The starting design was a 75-residue minibinder set against a DUF424 domain-containing protein from Parvarchaeum. Its fifth strand paired with the target's C-terminal strand, while its third strand and a short helix covered the neighbouring surface.

Target sequence: MAFSMKIHNKGESNEIIAVCDSALLGKTLNDDEKEIEFLVSPDFYGNETLEWDEIKIALIRGSNINIIGNDVVELASKEGIINQNNTIDINGIKHAQVYVI

Starting binder sequence: RLEVVARLRIESVANEEESPDGAYVTARLTLRDEEGERYVIDVPVPAPSRPYLPRYEGQTAELTDDRRILIASLR

The two are predicted to dock like this:
């Protein structure tokens, strides 16, 4: 399993950790039932091929997290970073978001 | 383990701003719990997915005991 990660505004209060399954990069997820069209943009999610161990610590330490992909959601859920009950399904692909107030 | 202490409804999506590098757009979401308490977060989407931002209105989210907001699916 390979992942892509990009950290936006690193070190600032509005830091965002964006992670996706690498296989989704550049794909547009179309869910006609929900009327969702979601581009897994490399500009937002990066353009990397990383292992889970390389991204796990960033997700655990991070505050604002945006992840998409069934593999990253499953692994993040097992680590307690997100709850699978709090995911959005886009044409069979899970998306989860966590924001700190 | 995440402990949910409140259920929230997203009441409004406003103030869309493009990031400096153009990679994403943020919007300010105003949420309320069942007691009427108000919460505000800024949520990003990839810039090409900007039309998705208004779709958050009416969706639910959850607040944890350590002050994180988890966006929930409405189905």

All structures and outcomes here were computed, and no affinity was measured.

In the pairing, binder residues 67, 69 and 71 made backbone hydrogen bonds with target Ile101, Tyr99 and Gln97, respectively. Binder Tyr24 and Pro46 met a largely aromatic patch around target Phe44.

The first variant had leucine in place of binder Ile71, whose side chain lay against target Gln97 and Tyr99. With leucine present, the binder's predicted hold tightened, and this became the running best. Leucine kept the same contacts, while binder Arg68 gained a hydrogen bond to the backbone of target Ile81 and binder Ala72 reached target Asn86. Moving the side-chain branch away from the backbone may have let the strand settle more closely.

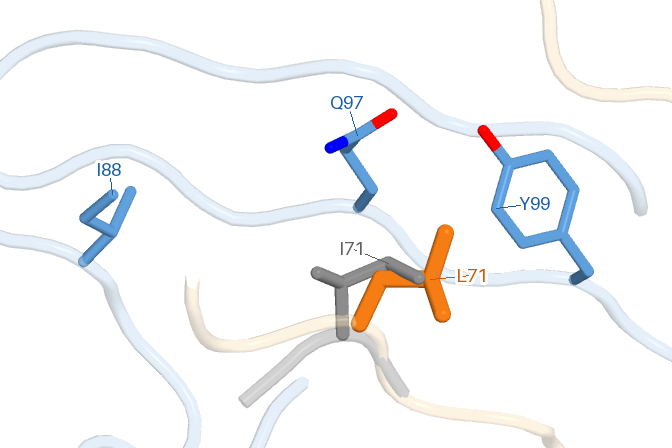
Leucine in place of binder Ile71 near target Gln97 and Tyr99, with the old side chain gray, the new one orange and target residues blue. Only one of the repeated predictions is pictured each time, with dashes for its possible hydrogen bonds; the description keeps to bonds found in a majority of the models.

The next variant put lysine in place of Arg55, asparagine in place of Arg67 and glutamine in place of Leu71. Arg55 had hydrogen-bonded to the backbone of target Lys34 and Glu35, Arg67 had rested on target Ile101, and Leu71 on target Gln97 and Tyr99. With these swaps, the modelled binder appeared to underperform the running best. Lysine lost the Glu35 bond and asparagine the Ile101 packing, while glutamine bonded to Gln97 but left Tyr99. Reduced nonpolar contact along the strand was a plausible cause.

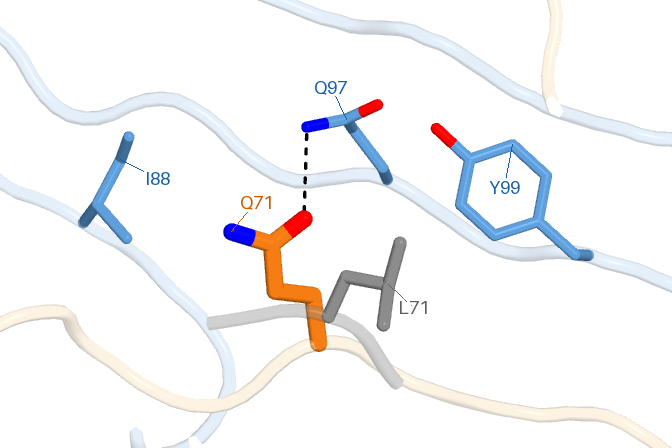
Glutamine in place of binder Leu71, with target Ile88, Gln97 and Tyr99.

Glutamine in place of Val43, which touched target Tyr99, was combined with leucine in place of Arg67 and tyrosine in place of Leu71, at either end of the pairing. The resulting complex was predicted to be far looser than with the running best. Glutamine still reached Tyr99, but leucine lost the packing against target Ile101, and tyrosine lost both its Tyr99 contact and its backbone bond to target Gln97. The ring may have been too bulky for the paired strands.

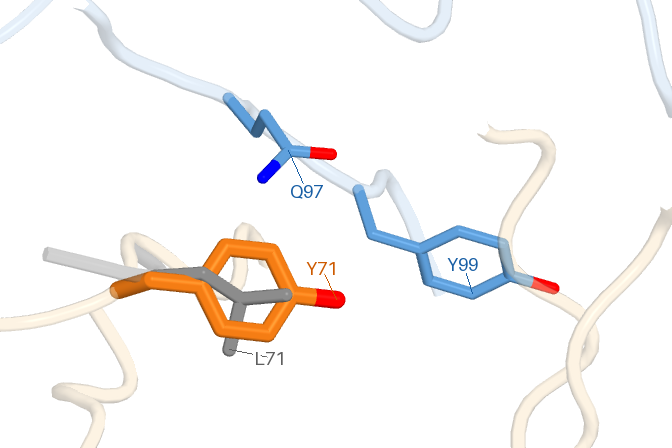
Tyrosine in place of binder Leu71, beside target Gln97 and Tyr99.

Another variant carried leucine in place of Ala23, tryptophan in place of Tyr24 and aspartate in place of Pro48. Ala23 had touched target Asp43 and Pro48 target Leu39, while Tyr24 had nestled among target His8, Ile16 and Phe44, hydrogen-bonding to Asn9. Swapping these in left a weaker predicted binder. Leucine stayed against Asp43, tryptophan lost Ile16 and the hydrogen bond, and aspartate only grazed Leu39. Tyrosine's size and hydroxyl may suit this site, though its swap was not isolated.

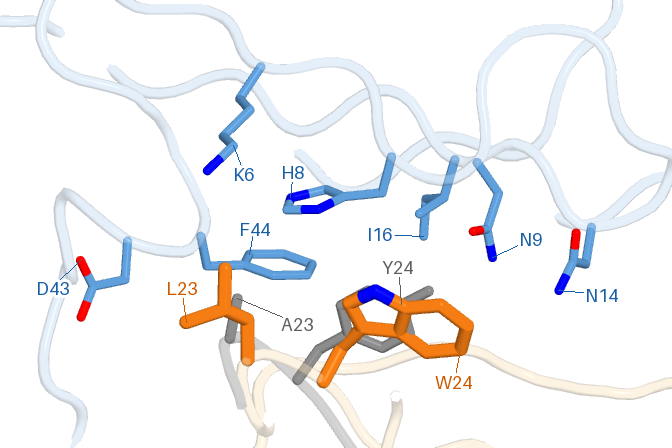
Tryptophan in place of binder Tyr24 and leucine in place of Ala23, near target His8, Asn9, Ile16, Asp43 and Phe44.

Leucine was then tried in place of Ile69, which paired with target Tyr99 and leaned on Ile101. In the prediction, the target was engaged about as well as by the running best, which was retained. Leucine preserved both interactions, suggesting that either aliphatic shape fitted.

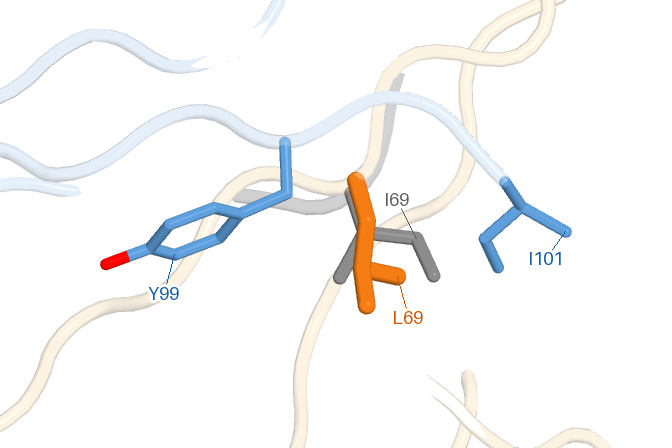
Leucine in place of binder Ile69, with target Tyr99 and Ile101.

Glutamate in place of Asp42 came with isoleucine in place of Leu70 and leucine in place of Ala72. Asp42 had skimmed target Asn64 and Tyr99, Leu70 had covered target Asn86 and Val98, and Ala72 had touched Asn86. The predicted result: essentially no change in binding. Glutamate remained peripheral, isoleucine lost Val98, and leucine extended to target Thr87 and Ile88, so gains and losses may have cancelled.

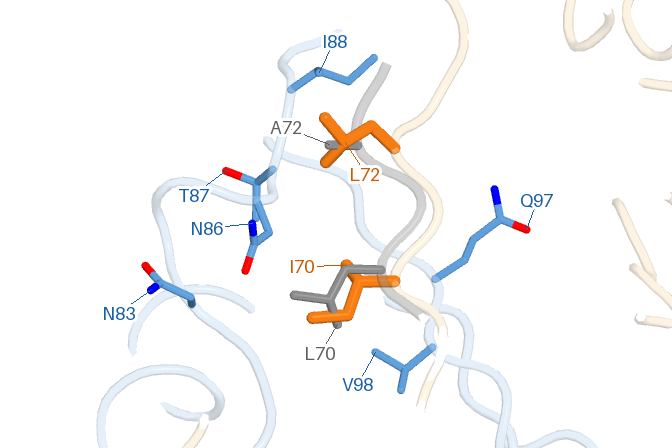
Isoleucine in place of binder Leu70 and leucine in place of Ala72, near target Asn86, Thr87, Ile88 and Val98.

A single swap put aspartate in place of Glu62, which hydrogen-bonded to target Asn86. With aspartate present, the computed hold on the target loosened. That bond survived, but binder Tyr52, Arg55 and Arg68 lost bonds to the target backbone at Glu37, Glu35 and Ile81, respectively. The shorter side chain may have reached Asn86 only by shifting the binder.

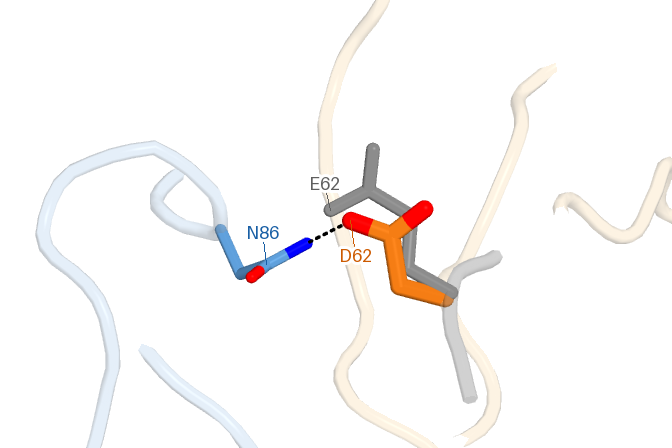
Aspartate in place of binder Glu62, beside target Asn86.

Next came arginine in place of Ser49, isoleucine in place of Tyr52 and methionine in place of Leu70. Ser49 had brushed target Phe38, Tyr52 had lain on target Ile36 and bonded to the Glu37 backbone, and Leu70 had covered target Asn86 and Val98. So altered, the binder appeared in the model to fall short of the running best. Arginine found no lasting partner, methionine kept leucine's contacts, and isoleucine lost the hydrogen bond and scarcely reached Ile36. Losing tyrosine's reach seemed the likeliest cause.

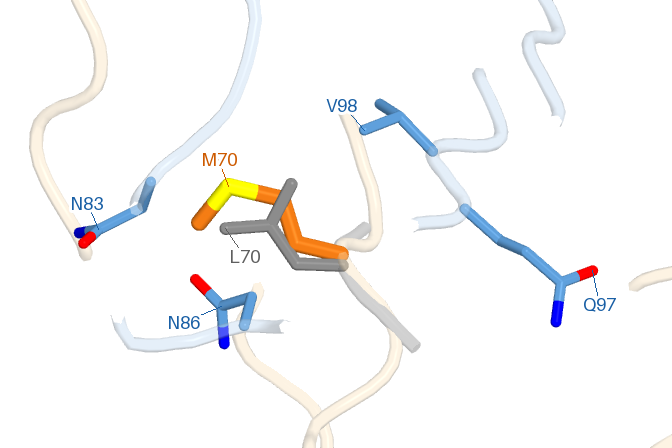
Methionine in place of binder Leu70, with target Asn86 and Val98.

Alanine was placed instead of Leu74, a loop residue touching target Ile36. The predicted complex was about as tight as with the running best, which stood. Alanine made no persistent contact, and binder Arg55 and Arg68 lost their bonds to the backbone of target Lys34, Glu35 and Ile81. The contacts did not explain why these losses were tolerated.

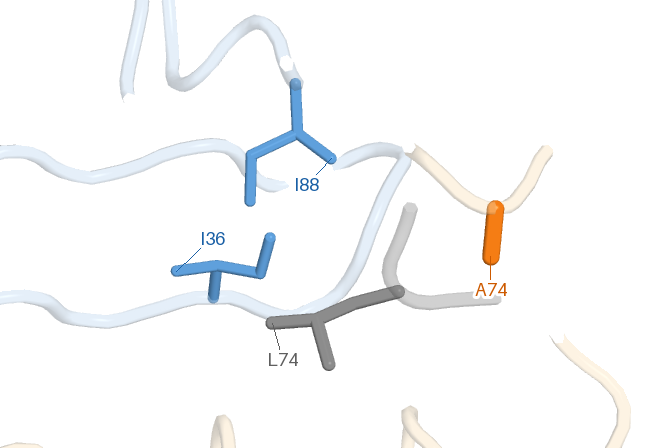
Alanine in place of binder Leu74, near target Ile36 and Ile88.

The following variant had alanine in place of Leu29, valine in place of Ile41 and alanine in place of Pro44. Leu29 had no stable target contact, Ile41 touched target Tyr99, and Pro44 sat against target Ile16, Asn64 and Tyr99. Swapping in these smaller residues gave a stronger predicted binder, and all were carried forward in the new running best. Ala29 stayed off the interface and Val41 kept Tyr99. Ala44 retained Ile16 and formed a backbone hydrogen bond to target Asn66, while the backbone of binder Asp42 bonded to Asn64. Removing proline frees a backbone NH and may have let the strand approach more closely, but no swap was tested alone.

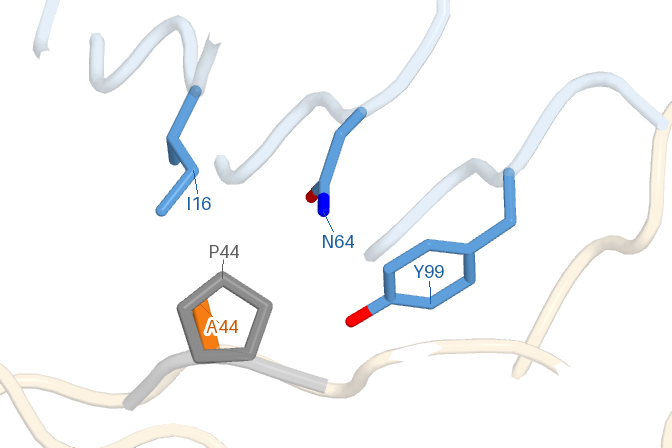
Alanine in place of binder Pro44, with target Ile16, Asn64 and Tyr99.

Glutamine was then tried in place of Pro48, the helix residue resting on target Leu39. With it, the target was predicted to be engaged about as well as by the running best, which was kept. Glutamine maintained the Leu39 contact that aspartate had nearly lost, perhaps because of its longer, uncharged side chain.

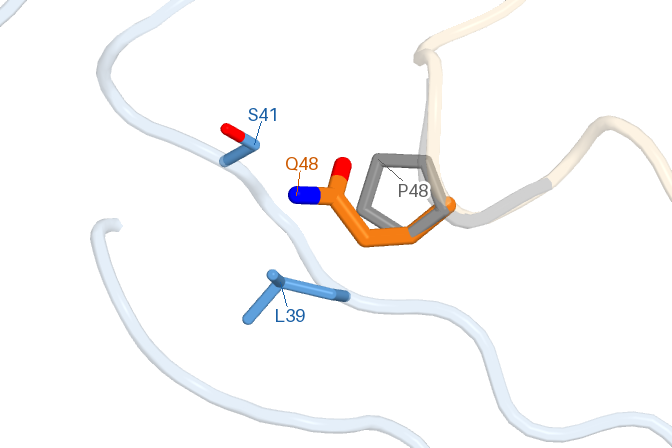
Glutamine in place of binder Pro48, near target Leu39 and Ser41.

Leucine in place of Ala23, next to target Asp43, was joined by glutamate in place of Asp42 and proline in place of Glu62, which had bonded to target Asn64 and Asn86, respectively. The predicted result: a much worse binder. Leucine still met Asp43, but both bonds vanished, as did those from binder Ala44 to target Asn66 and binder Arg68 to the backbone of target Gly80 and Ile81. Since glutamate at 42 had been tolerated in an earlier setting, suspicion fell more on the other swaps, particularly proline, which lacks a polar side chain for Asn86.

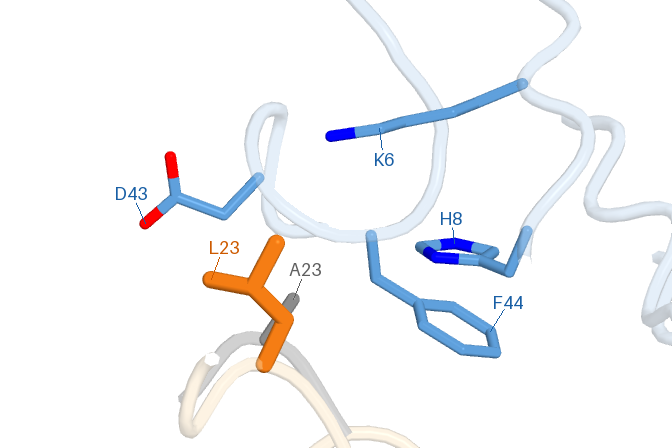
Leucine in place of binder Ala23, with target Lys6, His8, Asp43 and Phe44.

Tyrosine was introduced alone in place of Pro46, which sat among target Phe38, Phe44 and Tyr45. With tyrosine present, the modelled hold loosened greatly. The new ring kept those neighbours, added target Leu39 and Ser41, and bonded to the Leu39 backbone. However, binder Ala44 and Tyr52 lost their bonds to target Asn66 and Glu37. The larger residue probably wedged the surrounding interface apart.

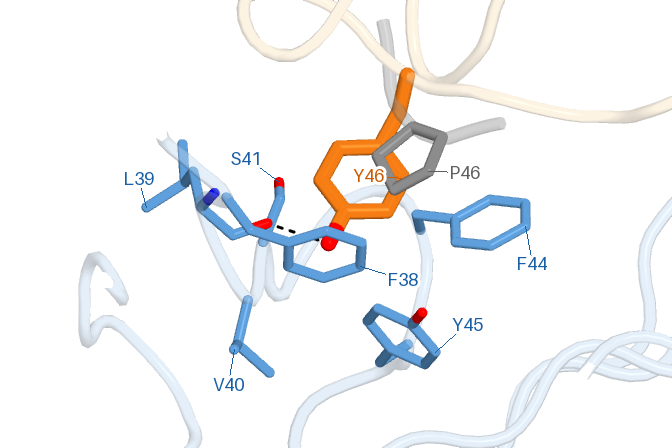
Tyrosine in place of binder Pro46, among target Phe38, Leu39, Ser41, Phe44 and Tyr45.

A further variant had proline in place of Arg1, threonine in place of Asp42 and lysine in place of Arg68. Arg1 had grazed target Glu79 and Gly80, the Asp42 backbone had bonded to target Asn64, and Arg68 had bonded to the backbone of target Gly80 and Ile81 while touching Ile81 and Val98. With these swaps, the computed binder appeared to match the running best, without replacing it. Proline lost contact, but threonine and lysine preserved the hydrogen bonds, which presumably mattered more.

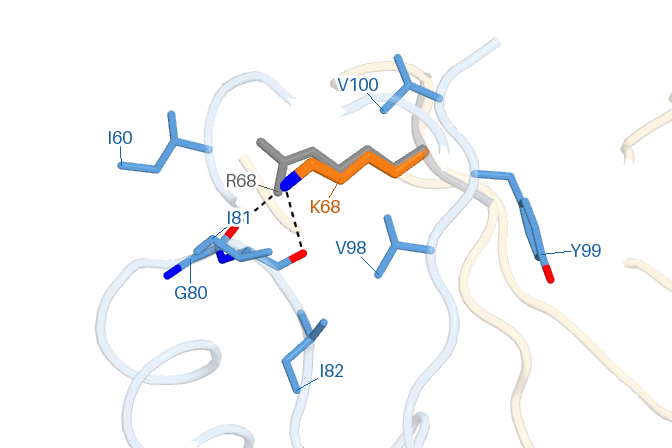
Lysine in place of binder Arg68, near target Gly80, Ile81 and Val98.

Methionine in place of Arg67 was combined with tyrosine in place of Ala72 and leucine in place of Ser73. Arg67 had bonded to and lain against target Ile101, Ala72 had skirted target Thr87 and Ile88, and Ser73 had bonded to target Gln97. The complex was predicted to be about as tight as with the running best, which remained. Methionine kept the pairing and packing, tyrosine spread over target Asn86 to Ile88, and leucine reached target Ile36, Phe38, Ile88, Ile90 and His95. Loss of the third strand's bonds to target Asn64 and Asn66 may have offset this added burial.

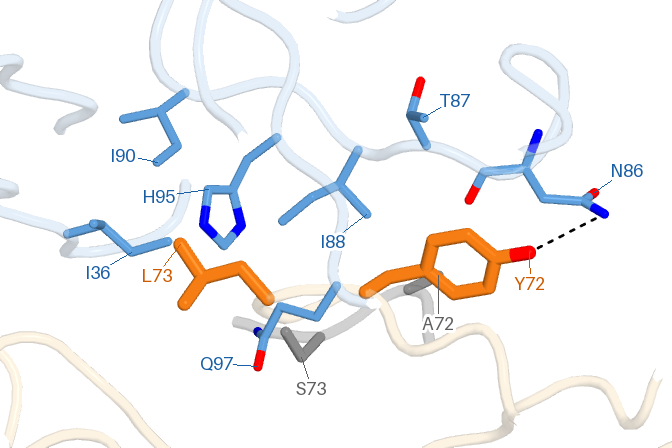
Tyrosine in place of binder Ala72 and leucine in place of Ser73, near target Ile36, Asn86, Ile88, Ile90 and His95.

Leucine in place of Asp42 came with lysine in place of Arg55 and isoleucine in place of Arg67. The old residues had bonded to target Asn64, to the backbone of target Lys34 and Glu35, and to target Ile101, respectively. Swapping these in left a far weaker predicted binder. Leucine kept its backbone bond, lysine lost Lys34, and isoleucine stayed paired with Ile101 but lost arginine's additional bond. Binder Ala44, Pro46 and Tyr52 also lost contacts. Methionine's earlier tolerance hinted that position 67 preferred a long, flexible chain, though the swaps could not be separated.

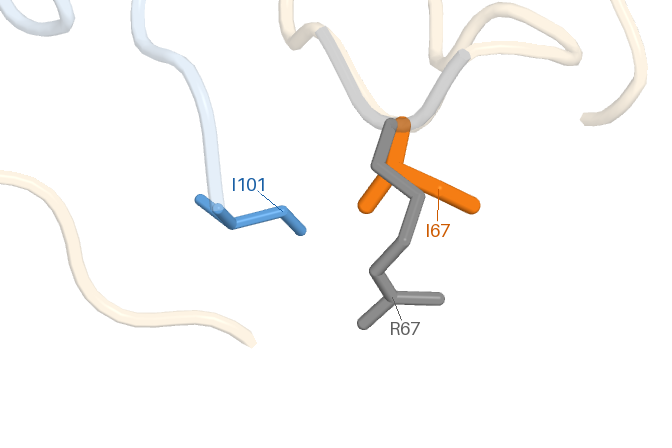
Isoleucine in place of binder Arg67, beside target Ile101.

The best design overall carried Ala29, Val41, Ala44 and Leu71. It was predicted to bind far better than the starting design, with a confidently modelled interface.

Final binder sequence: RLEVVARLRIESVANEEESPDGAYVTARATLRDEEGERYVVDVAVPAPSRPYLPRYEGQTAELTDDRRILLASLR

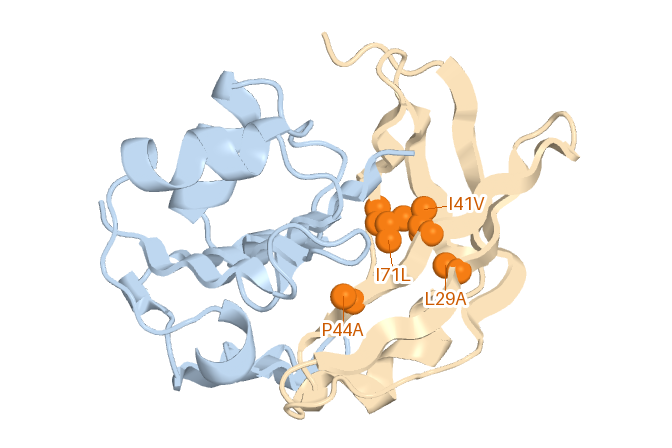
The whole final complex, with the target pale blue, the binder pale orange and side chains differing from the start as orange spheres.

For this target, the predictions favored intact pairing of binder residues 67 to 71 with the target's C-terminal strand. Leucine suited position 71 beside target Tyr99, and isoleucine or leucine suited 69. Arginine or methionine served at 67, and arginine or lysine at 68, facing the backbone of target Gly80 and Ile81. On the third strand they favored compact residues: proline at 46 in the target's aromatic patch and, as part of a joint change, valine at 41 and alanine at 44, with backbone bonds to target Asn64 and Asn66. Glutamate at 62 was preferred for reaching target Asn86. Evidence from combined swaps also supported keeping Ala23, Tyr24, Tyr52 and Arg55, and avoiding glutamine or tyrosine at 71. The clearest changes to avoid were a bulky ring at 46 and a shortened acid at 62, while extra contact around positions 72 and 73 brought no predicted gain.